The starting design was a 63-residue minibinder with three helices, set against a DUF4255 domain-containing protein from Mucilaginibacter. No binding was measured, and every structure and outcome described here is a computed prediction.

Target sequence: MIYQAVKLLAQQLNNNLKIEAGDDSIPDDFVQLRNVAHLTADEISRLNNVLITLVIASEDIPVKHFPDNTRNIGRGASRYLSLYVLISSCVYHSYDQSLLNLSHIINFFDNNGTFTWPVKPGTETVTGGFRLTVENYSPSFEETSNLWTTMGGRQFPHMVYRVRMAELPKQNPVERRGIIKQFEARERVS

Starting binder: SEEILDGLTDEELEILIEDYAKEQGIPVIPRMRRLIIRMLAENLEFYRENYGMSPKEFLRKIQ

This is the structural model for those sequences.
Amino acid sequence: MIYQAVKLLAQQLNNNLKIEAGDDSIPDDFVQLRNVAHLTADEISRLNNVLITLVIASEDIPVKHFPDNTRNIGRGASRYLSLYVLISSCVYHSYDQSLLNLSHIINFFDNNGTFTWPVKPGTETVTGGFRLTVENYSPSFEETSNLWTTMGGRQFPHMVYRVRMAELPKQNPVERRGIIKQFEARERVS
Amino acid sequence: SEEILDGLTDEELEILIEDYAKEQGIPVIPRMRRLIIRMLAENLEFYRENYGMSPKEFLRKIQ
């Protein structure tokens, strides 16, 4: 689910940037999942994009002695991950535009801190998918320097976010077997 | 072109587009329509792959 989570953030940010632009200047692929550490100089010279890079993924382990934490790690319950994402504004030919994009990124996540995927059919609580909670992460100047050394030594205007991912438990397929059997029967008859 | 949408009538597709856009807080305007359709198709593929739910079955559940 990590890929789908980071993809959702890219889609949601890209949609917001297109809406806020009010015109067709923002392409459908403006926000991209990209490992900044693997950019070549030729690629950098062509960038007019926002890039999302996963820096670290870690599993949150609750303390077993506290009842409030057990709701997160019950038997067959949700898994919790922390995803640290680097969001870079990469506009090679315009530093001004890169800073404008960064302001829009900050505003978007200030106003949209929670994301759920997928969209469920109707009002039923259907299991599966995930919930994301996006928080600012403010690295020190030293941590920022170390990060960009790892990313190839060419710093872009950026934010770092801590994305808490709660995986929702899937319903047992056996509990839904009646629906599945009905599908299989109709497909075989036709 | 998203093959999972094949077999939907234009009316069925519009209901799904409007439901998806409403649930995601996205305006249904011409420049956003293509992205809404792409995201809708991915959403429907999740339910087909994981629950055997067809797009028409998904549609029936939201009506």
């Amino acid at each position: 689910m990590i890929y789908q989570a980071v993809k959702l953030l890219a889609q949601q940010l890209n949609n917001n940037l297109k809406i806020e632009a009010g015109d067709d200047s923002i392409p459908d692929d403006f926000v991209q999942l990209r490992n900044v550490a693997h950019l070549t100089a030729d690629e950098i010279s062509r960038l007019n994009n926002v890039l999302i890079t996963l820096v670290i993924a870690s599993e949150d382990i609750p303390v077993k002695h506290f009842p409030d934490n057990t709701r997160n790690i019950g038997r067959g319950a949700s898994r919790y991950l922390s995803l640290y994402v680097l969001i870079s504004s990469c506009v090679y030919h315009s530093y001004d535009q890169s800073l404008l994009n960064l302001s829009h990124i900050i505003n978007f996540f200030d106003n949209n801190g929670t994301f759920t995927w997928p969209v469920k059919p109707g009002t039923e609580t259907v299991t599966g998918g995930f919930r994301l909670t996006v928080e600012n992460y403010s690295p020190s100047f030293e941590e920022t320097s170390n990060l960009w050394t790892t990313m190839g030594g060419r710093q872009f205007p950026h934010m770092v976010y801590r994305v808490r991912m709660a995986e929702l438990p899937k319903q047992n397929p056996v509990e839904r077997r009646g629906i599945i059997k009905q599908f299989e029967a109709r497909e075989r008859v036709s | 072109s998203e093959e999972i949408l094949d077999g939907l009538t234009d009316e069925e597709l519009e209901i799904l587009i409007e439901d998806y856009a409403k649930e995601q807080g996205i305006p249904v305007i011409p420049r956003m329509r293509r992205l809404i359709i792409r995201m809708l198709a991915e959403n429907l593929e999740f339910y087909r792959e994981n629950y055997g739910m067809s797009p028409k079955e998904f549609l029936r559940k939201i009506q």

The binder's second helix made most of the contacts, running from the target loop at G22 and D23, past the target helix bearing K7, Q11, N15, K18 and I19, to another target loop around V119 and P121. The binder's first and third helices also met that loop. Each variant was compared with the parent, the best design up to that point.

The first variant combined E42L in the second helix with F58L in the third, and predicted binding was far weaker. In the parent, E42 formed a salt bridge with target K7 and a hydrogen bond with Q11, while F58 lay against target K120 and P121. Leucine can make neither polar bond and offers less surface than phenylalanine. No reliable pose emerged, and either replacement could have been responsible.

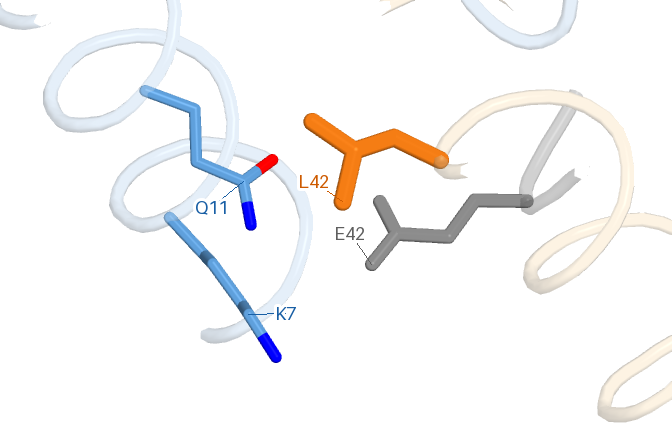
E42L beside target K7 and Q11, with the old side chain in gray, the new one in orange and the target's residues in blue. These views use one predicted model apiece and draw its polar contacts as dashes; some don't hold up in repeat predictions, and the text doesn't count them.

E23R in the first helix and S54F in a loop together left predicted binding about the same. The arginine kept the glutamate's contact with target V119 and added a hydrogen bond to the backbone of K120, while position 54 had no consistent target contact either way. Even a charge reversal was tolerated at 23, but the parent stayed.

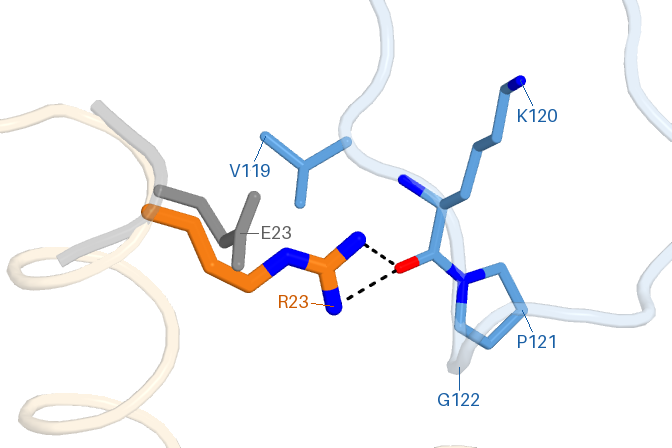
E23R with target V119, K120, P121 and G122.

Y51N in the second helix, paired with F58Y, was predicted to strengthen binding. Y51 had rested on target V126 and bonded to the backbone of T127, which the smaller asparagine only grazed. Y58 kept a ring against target P121 and gained a hydrogen bond to the backbone of V119, and binder F46 picked up target G129. The added hydroxyl at 58 is a plausible source of the gain, though it was never tested alone. Both replacements were carried forward.

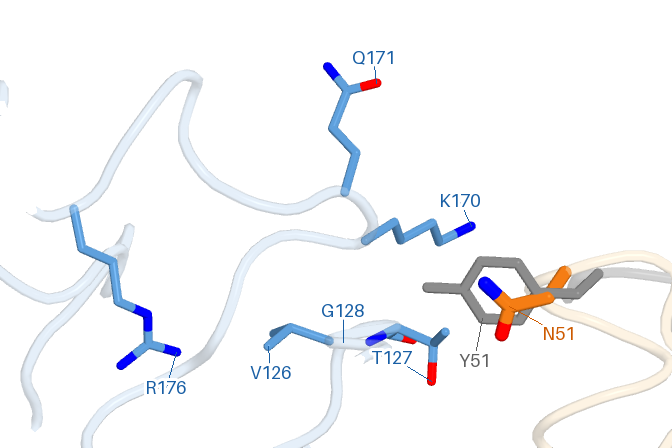
Y51N with target V126, T127, G128, K170, Q171 and R176.

R31W in the second helix and K61V in the third were predicted to be very harmful together. R31 had touched target G22 and bonded to the backbone of D23, and K61 had lain on target P121. The variant had no dependable pose. A rigid tryptophan may suit that acidic loop poorly, or valine may be too short to reach the proline.

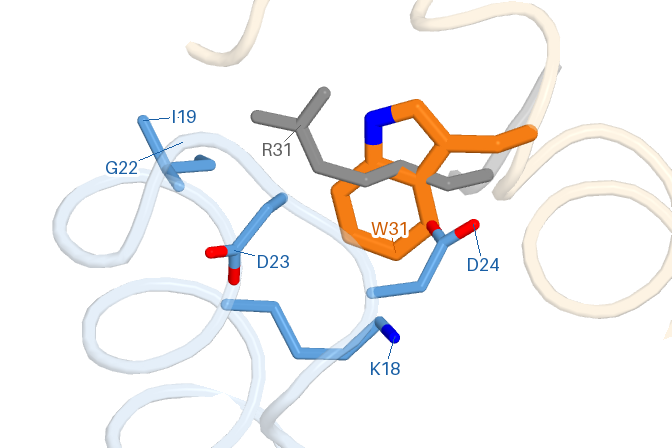
R31W, with the variant laid onto the parent's pose, near target K18, I19, G22, D23 and D24.

With L35Q alone, in the second helix, predicted binding was stronger. The leucine had sat against target K18 and D28. Glutamine kept only the D28 contact, and the backbone of binder R31 gained a hydrogen bond to K18. A polar side chain probably suited these charged neighbors better than a greasy one. This variant became the parent.

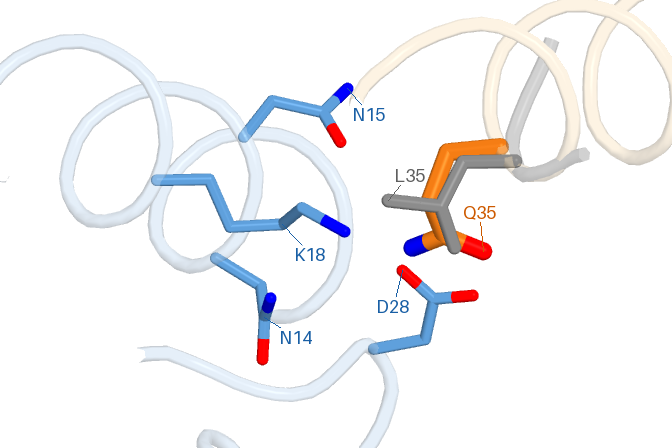
L35Q with target N14, N15, K18 and D28.

A21G in the first helix and M32L in the second were jointly predicted to be helpful. Position 21 made no lasting contact before or after, and leucine covered target N15, K18 and I19 just as methionine had. The differences lay nearby. Binder Q24 now bonded to target Q12 through its backbone instead of its side chain, and also bonded to the backbone of T116. Binder I26 settled against target Q12, while Q35 left target D28. This suggests a small repositioning, which either replacement could have caused. Both were kept.

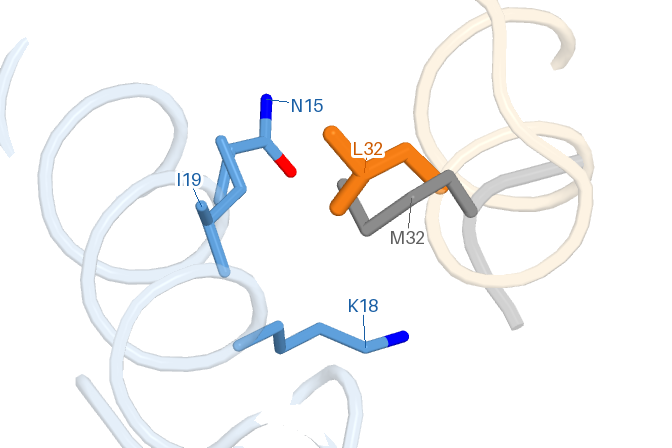
M32L with target N15, K18 and I19.

The combination of E23D and R38Q was predicted to weaken binding. Aspartate still touched target V119, but the neutral glutamine at 38, in the second helix, gave up a salt bridge with target D28 and merely brushed Q11. Binder I26 also lost target Q12. The missing charge pair is the likelier explanation, although the replacements were not separated. The parent stood.

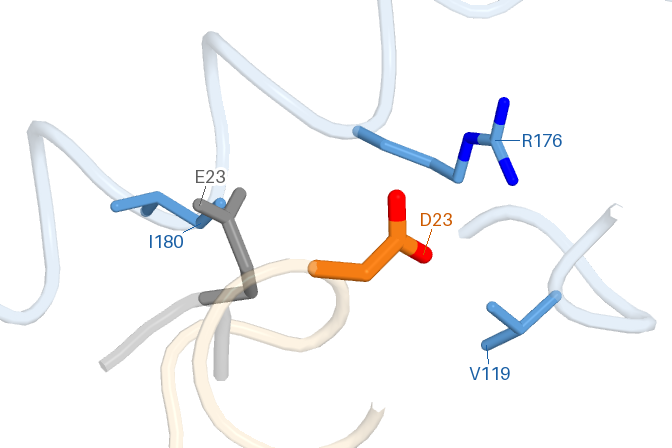
E23D with target V119, R176 and I180.

Predicted binding was much weaker with L32F and E42K. Phenylalanine held on to target K18 and I19 but lost N15. Lysine at 42 lost the bonds to target K7 and Q11 and only skimmed W117, while binder Q24 and I26 shed their recently gained contacts. Putting a positive charge opposite K7 was probably costly, though the bulkier ring at 32 may have contributed.

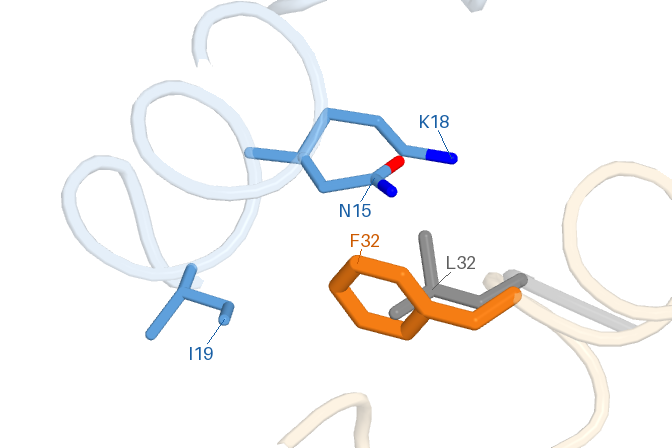
L32F, with the parent laid onto the new pose, beside target N15, K18 and I19.

R31V together with L32M was predicted to weaken binding sharply. By now, binder R31 formed hydrogen bonds to the backbone of target G22 and D23 and a salt bridge with D24. Valine could only rest against D23 and D24. Methionine touched the same residues as leucine, although the newer Q24 and I26 contacts vanished again. Since earlier parents had carried methionine, the loss of arginine looks like the larger problem, but undoing M32L may have added to it.

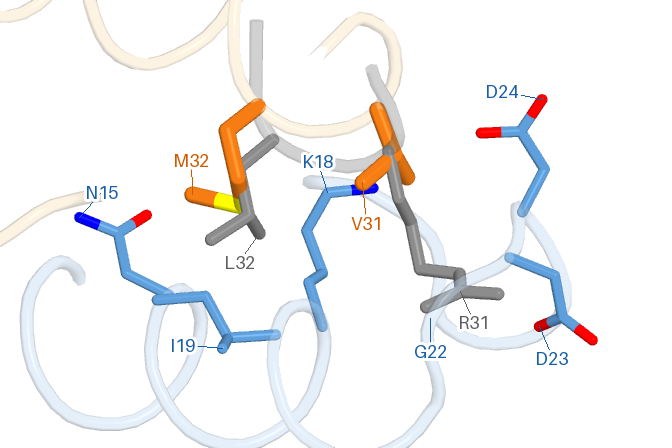
R31V and L32M with target N15, K18, I19, G22, D23 and D24.

I26T, in the loop after the first helix, was predicted to be harmful by itself. Isoleucine had packed against target Q12 and N15, which the smaller threonine scarcely reached, and binder Q24 lost its bonds to target Q12 and the T116 backbone. Even beside these polar residues, nonpolar bulk seems to have helped seat the loop.

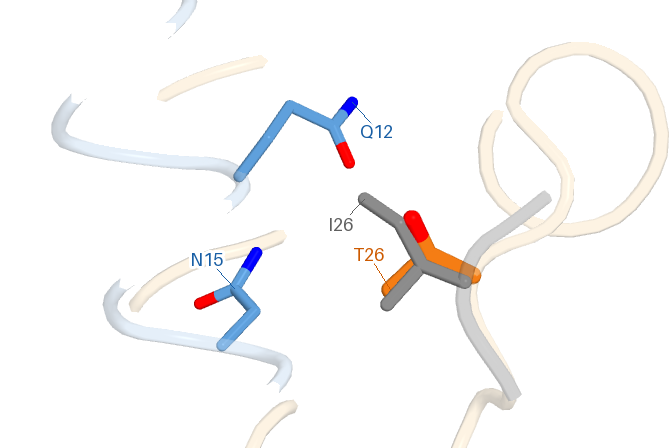
I26T with target Q12 and N15.

The single replacement Y20K, in the first helix, made predicted binding far weaker. Tyrosine had leaned on target V119, and with lysine the complex could not be placed with confidence. A flexible, charged chain is presumably a poor substitute for a ring on that hydrophobic spot, and the ring may also have supported the binder's own fold.

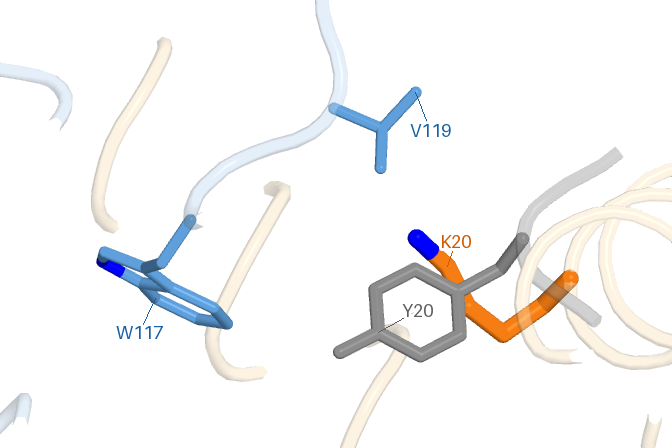
Y20K with target W117 and V119.

When Y20K was combined with E42Y, predicted binding was again far weaker than the parent's. The variant lacked both the ring on target V119 and the acid facing K7, and gave no trustworthy pose. Because Y20K alone had done as much, this says little about tyrosine at 42.

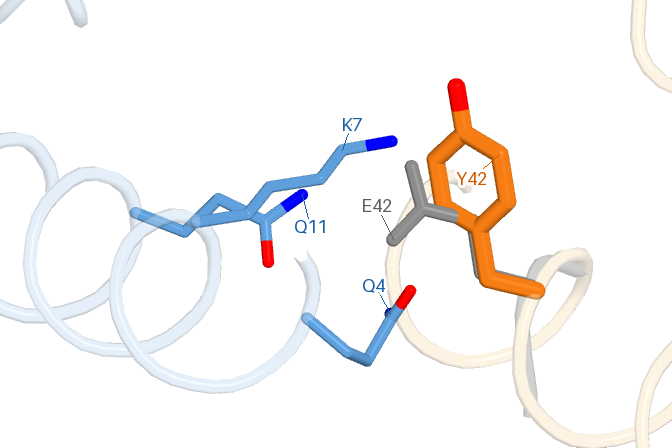
E42Y, with the variant laid onto the parent's pose, near target Q4, K7 and Q11.

N50R, late in the second helix, was predicted to be harmless, though no improvement. The asparagine's hydrogen bond to target K170 gave way to glancing contact with T127 and G128, suggesting that the bond mattered little. The parent was retained.

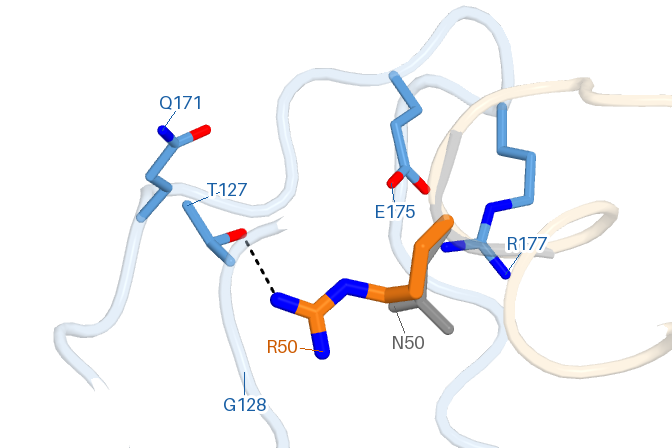
N50R, with the parent laid onto the new pose, near target T127, G128, Q171, E175 and R177.

N50Q left predicted binding essentially unchanged. Glutamine lost the bond to target K170 and found no stable partner, further evidence that position 50 carried little weight. It was not adopted.

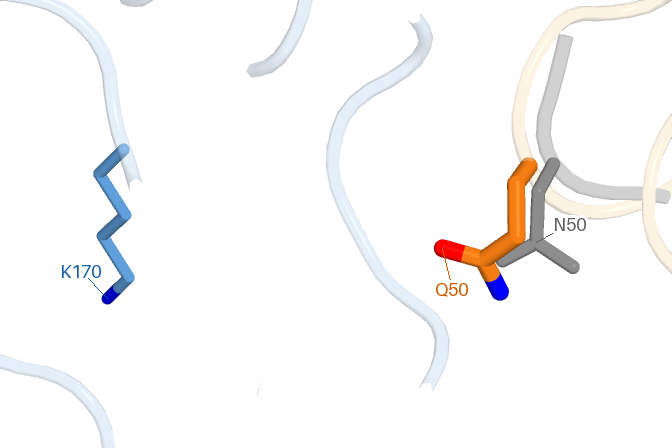
N50Q with target K170.

Y20F and the loop replacement M53L were predicted to be harmless as a pair. Phenylalanine sat on target V119 as tyrosine had, while leucine kept only a faint version of methionine's contact with target P121. Set beside Y20K, this suggests that position 20 needed the ring more than the hydroxyl. The parent remained.

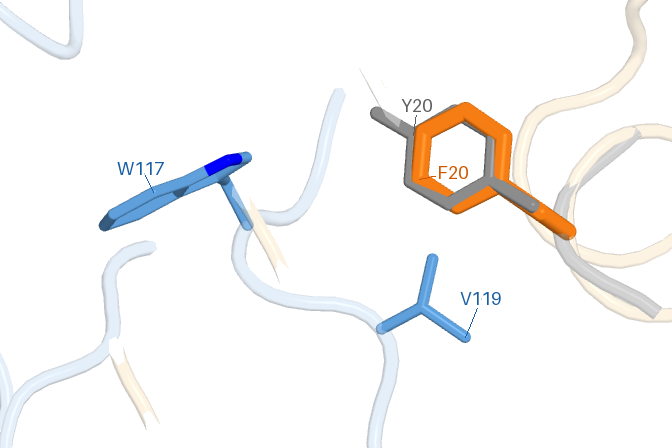
Y20F with target W117 and V119.

N43F with Y47A, both in the second helix, was predicted to be severely harmful. N43 and Y47 had each bonded to the backbone of target V119, and the tyrosine had spread across P118, V119, P121 and V126. Phenylalanine touched P118 and V126 but could not make the bond, and alanine hardly reached V126. Binder Y20 and E23 also came away from V119. The grip on this loop apparently loosened, though the blame cannot be divided between the replacements.

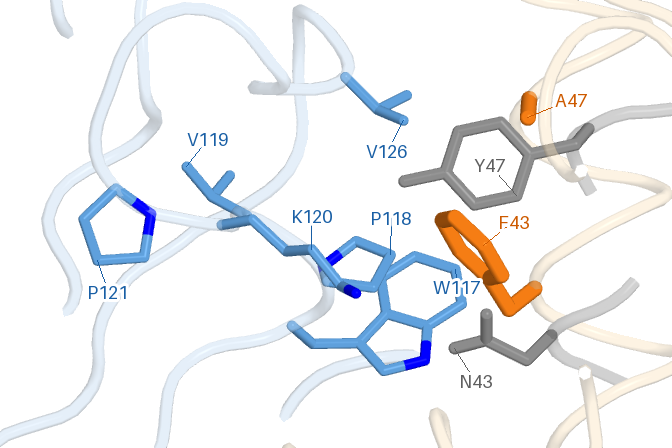
N43F and Y47A with target W117, P118, V119, K120, P121 and V126.

The best design overall carried A21G, M32L, L35Q, Y51N and F58Y. Its interface was modelled with confidence, and its predicted binding was far stronger than that of the start.

Final binder: SEEILDGLTDEELEILIEDYGKEQGIPVIPRLRRQIIRMLAENLEFYRENNGMSPKEYLRKIQ

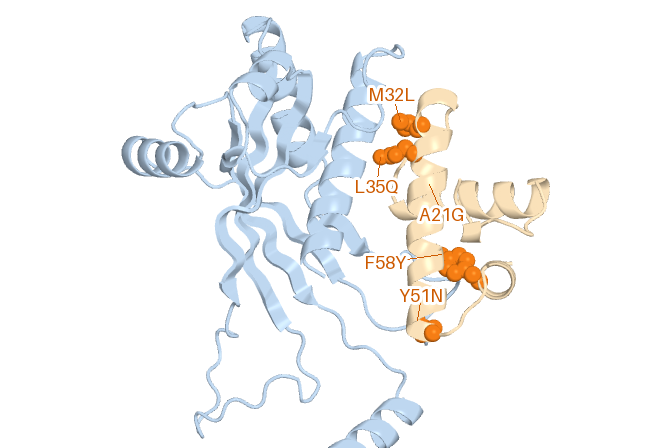
The whole final complex, with the target in pale blue, the binder in pale orange and the side chains that differ from the start as orange spheres.

For this target, the predictions favor a binder that surrounds the V119 and P121 loop with aromatic rings and hydrogen bonds to its backbone. That means tyrosine or phenylalanine at binder position 20, asparagine at 43, and tyrosines at 47 and 58. They also favor complementary charges along the binder's second helix: R31 at the target's acidic G22 to D24 loop, R38 opposite D28, and E42 opposite K7 and Q11. Apart from position 20, the evidence for these comes from paired replacements, so each residue's share is uncertain.

Along the target helix, the predictions prefer isoleucine at binder 26, glutamine over leucine at 35 and, more tentatively, leucine at 32. Binder positions 23, 50, 53 and 54 appear more forgiving. The changes to avoid are lysine at 20, a smaller polar residue at 26, removing or reversing the paired charges, and stripping away the side chains that bond to the backbone of target V119.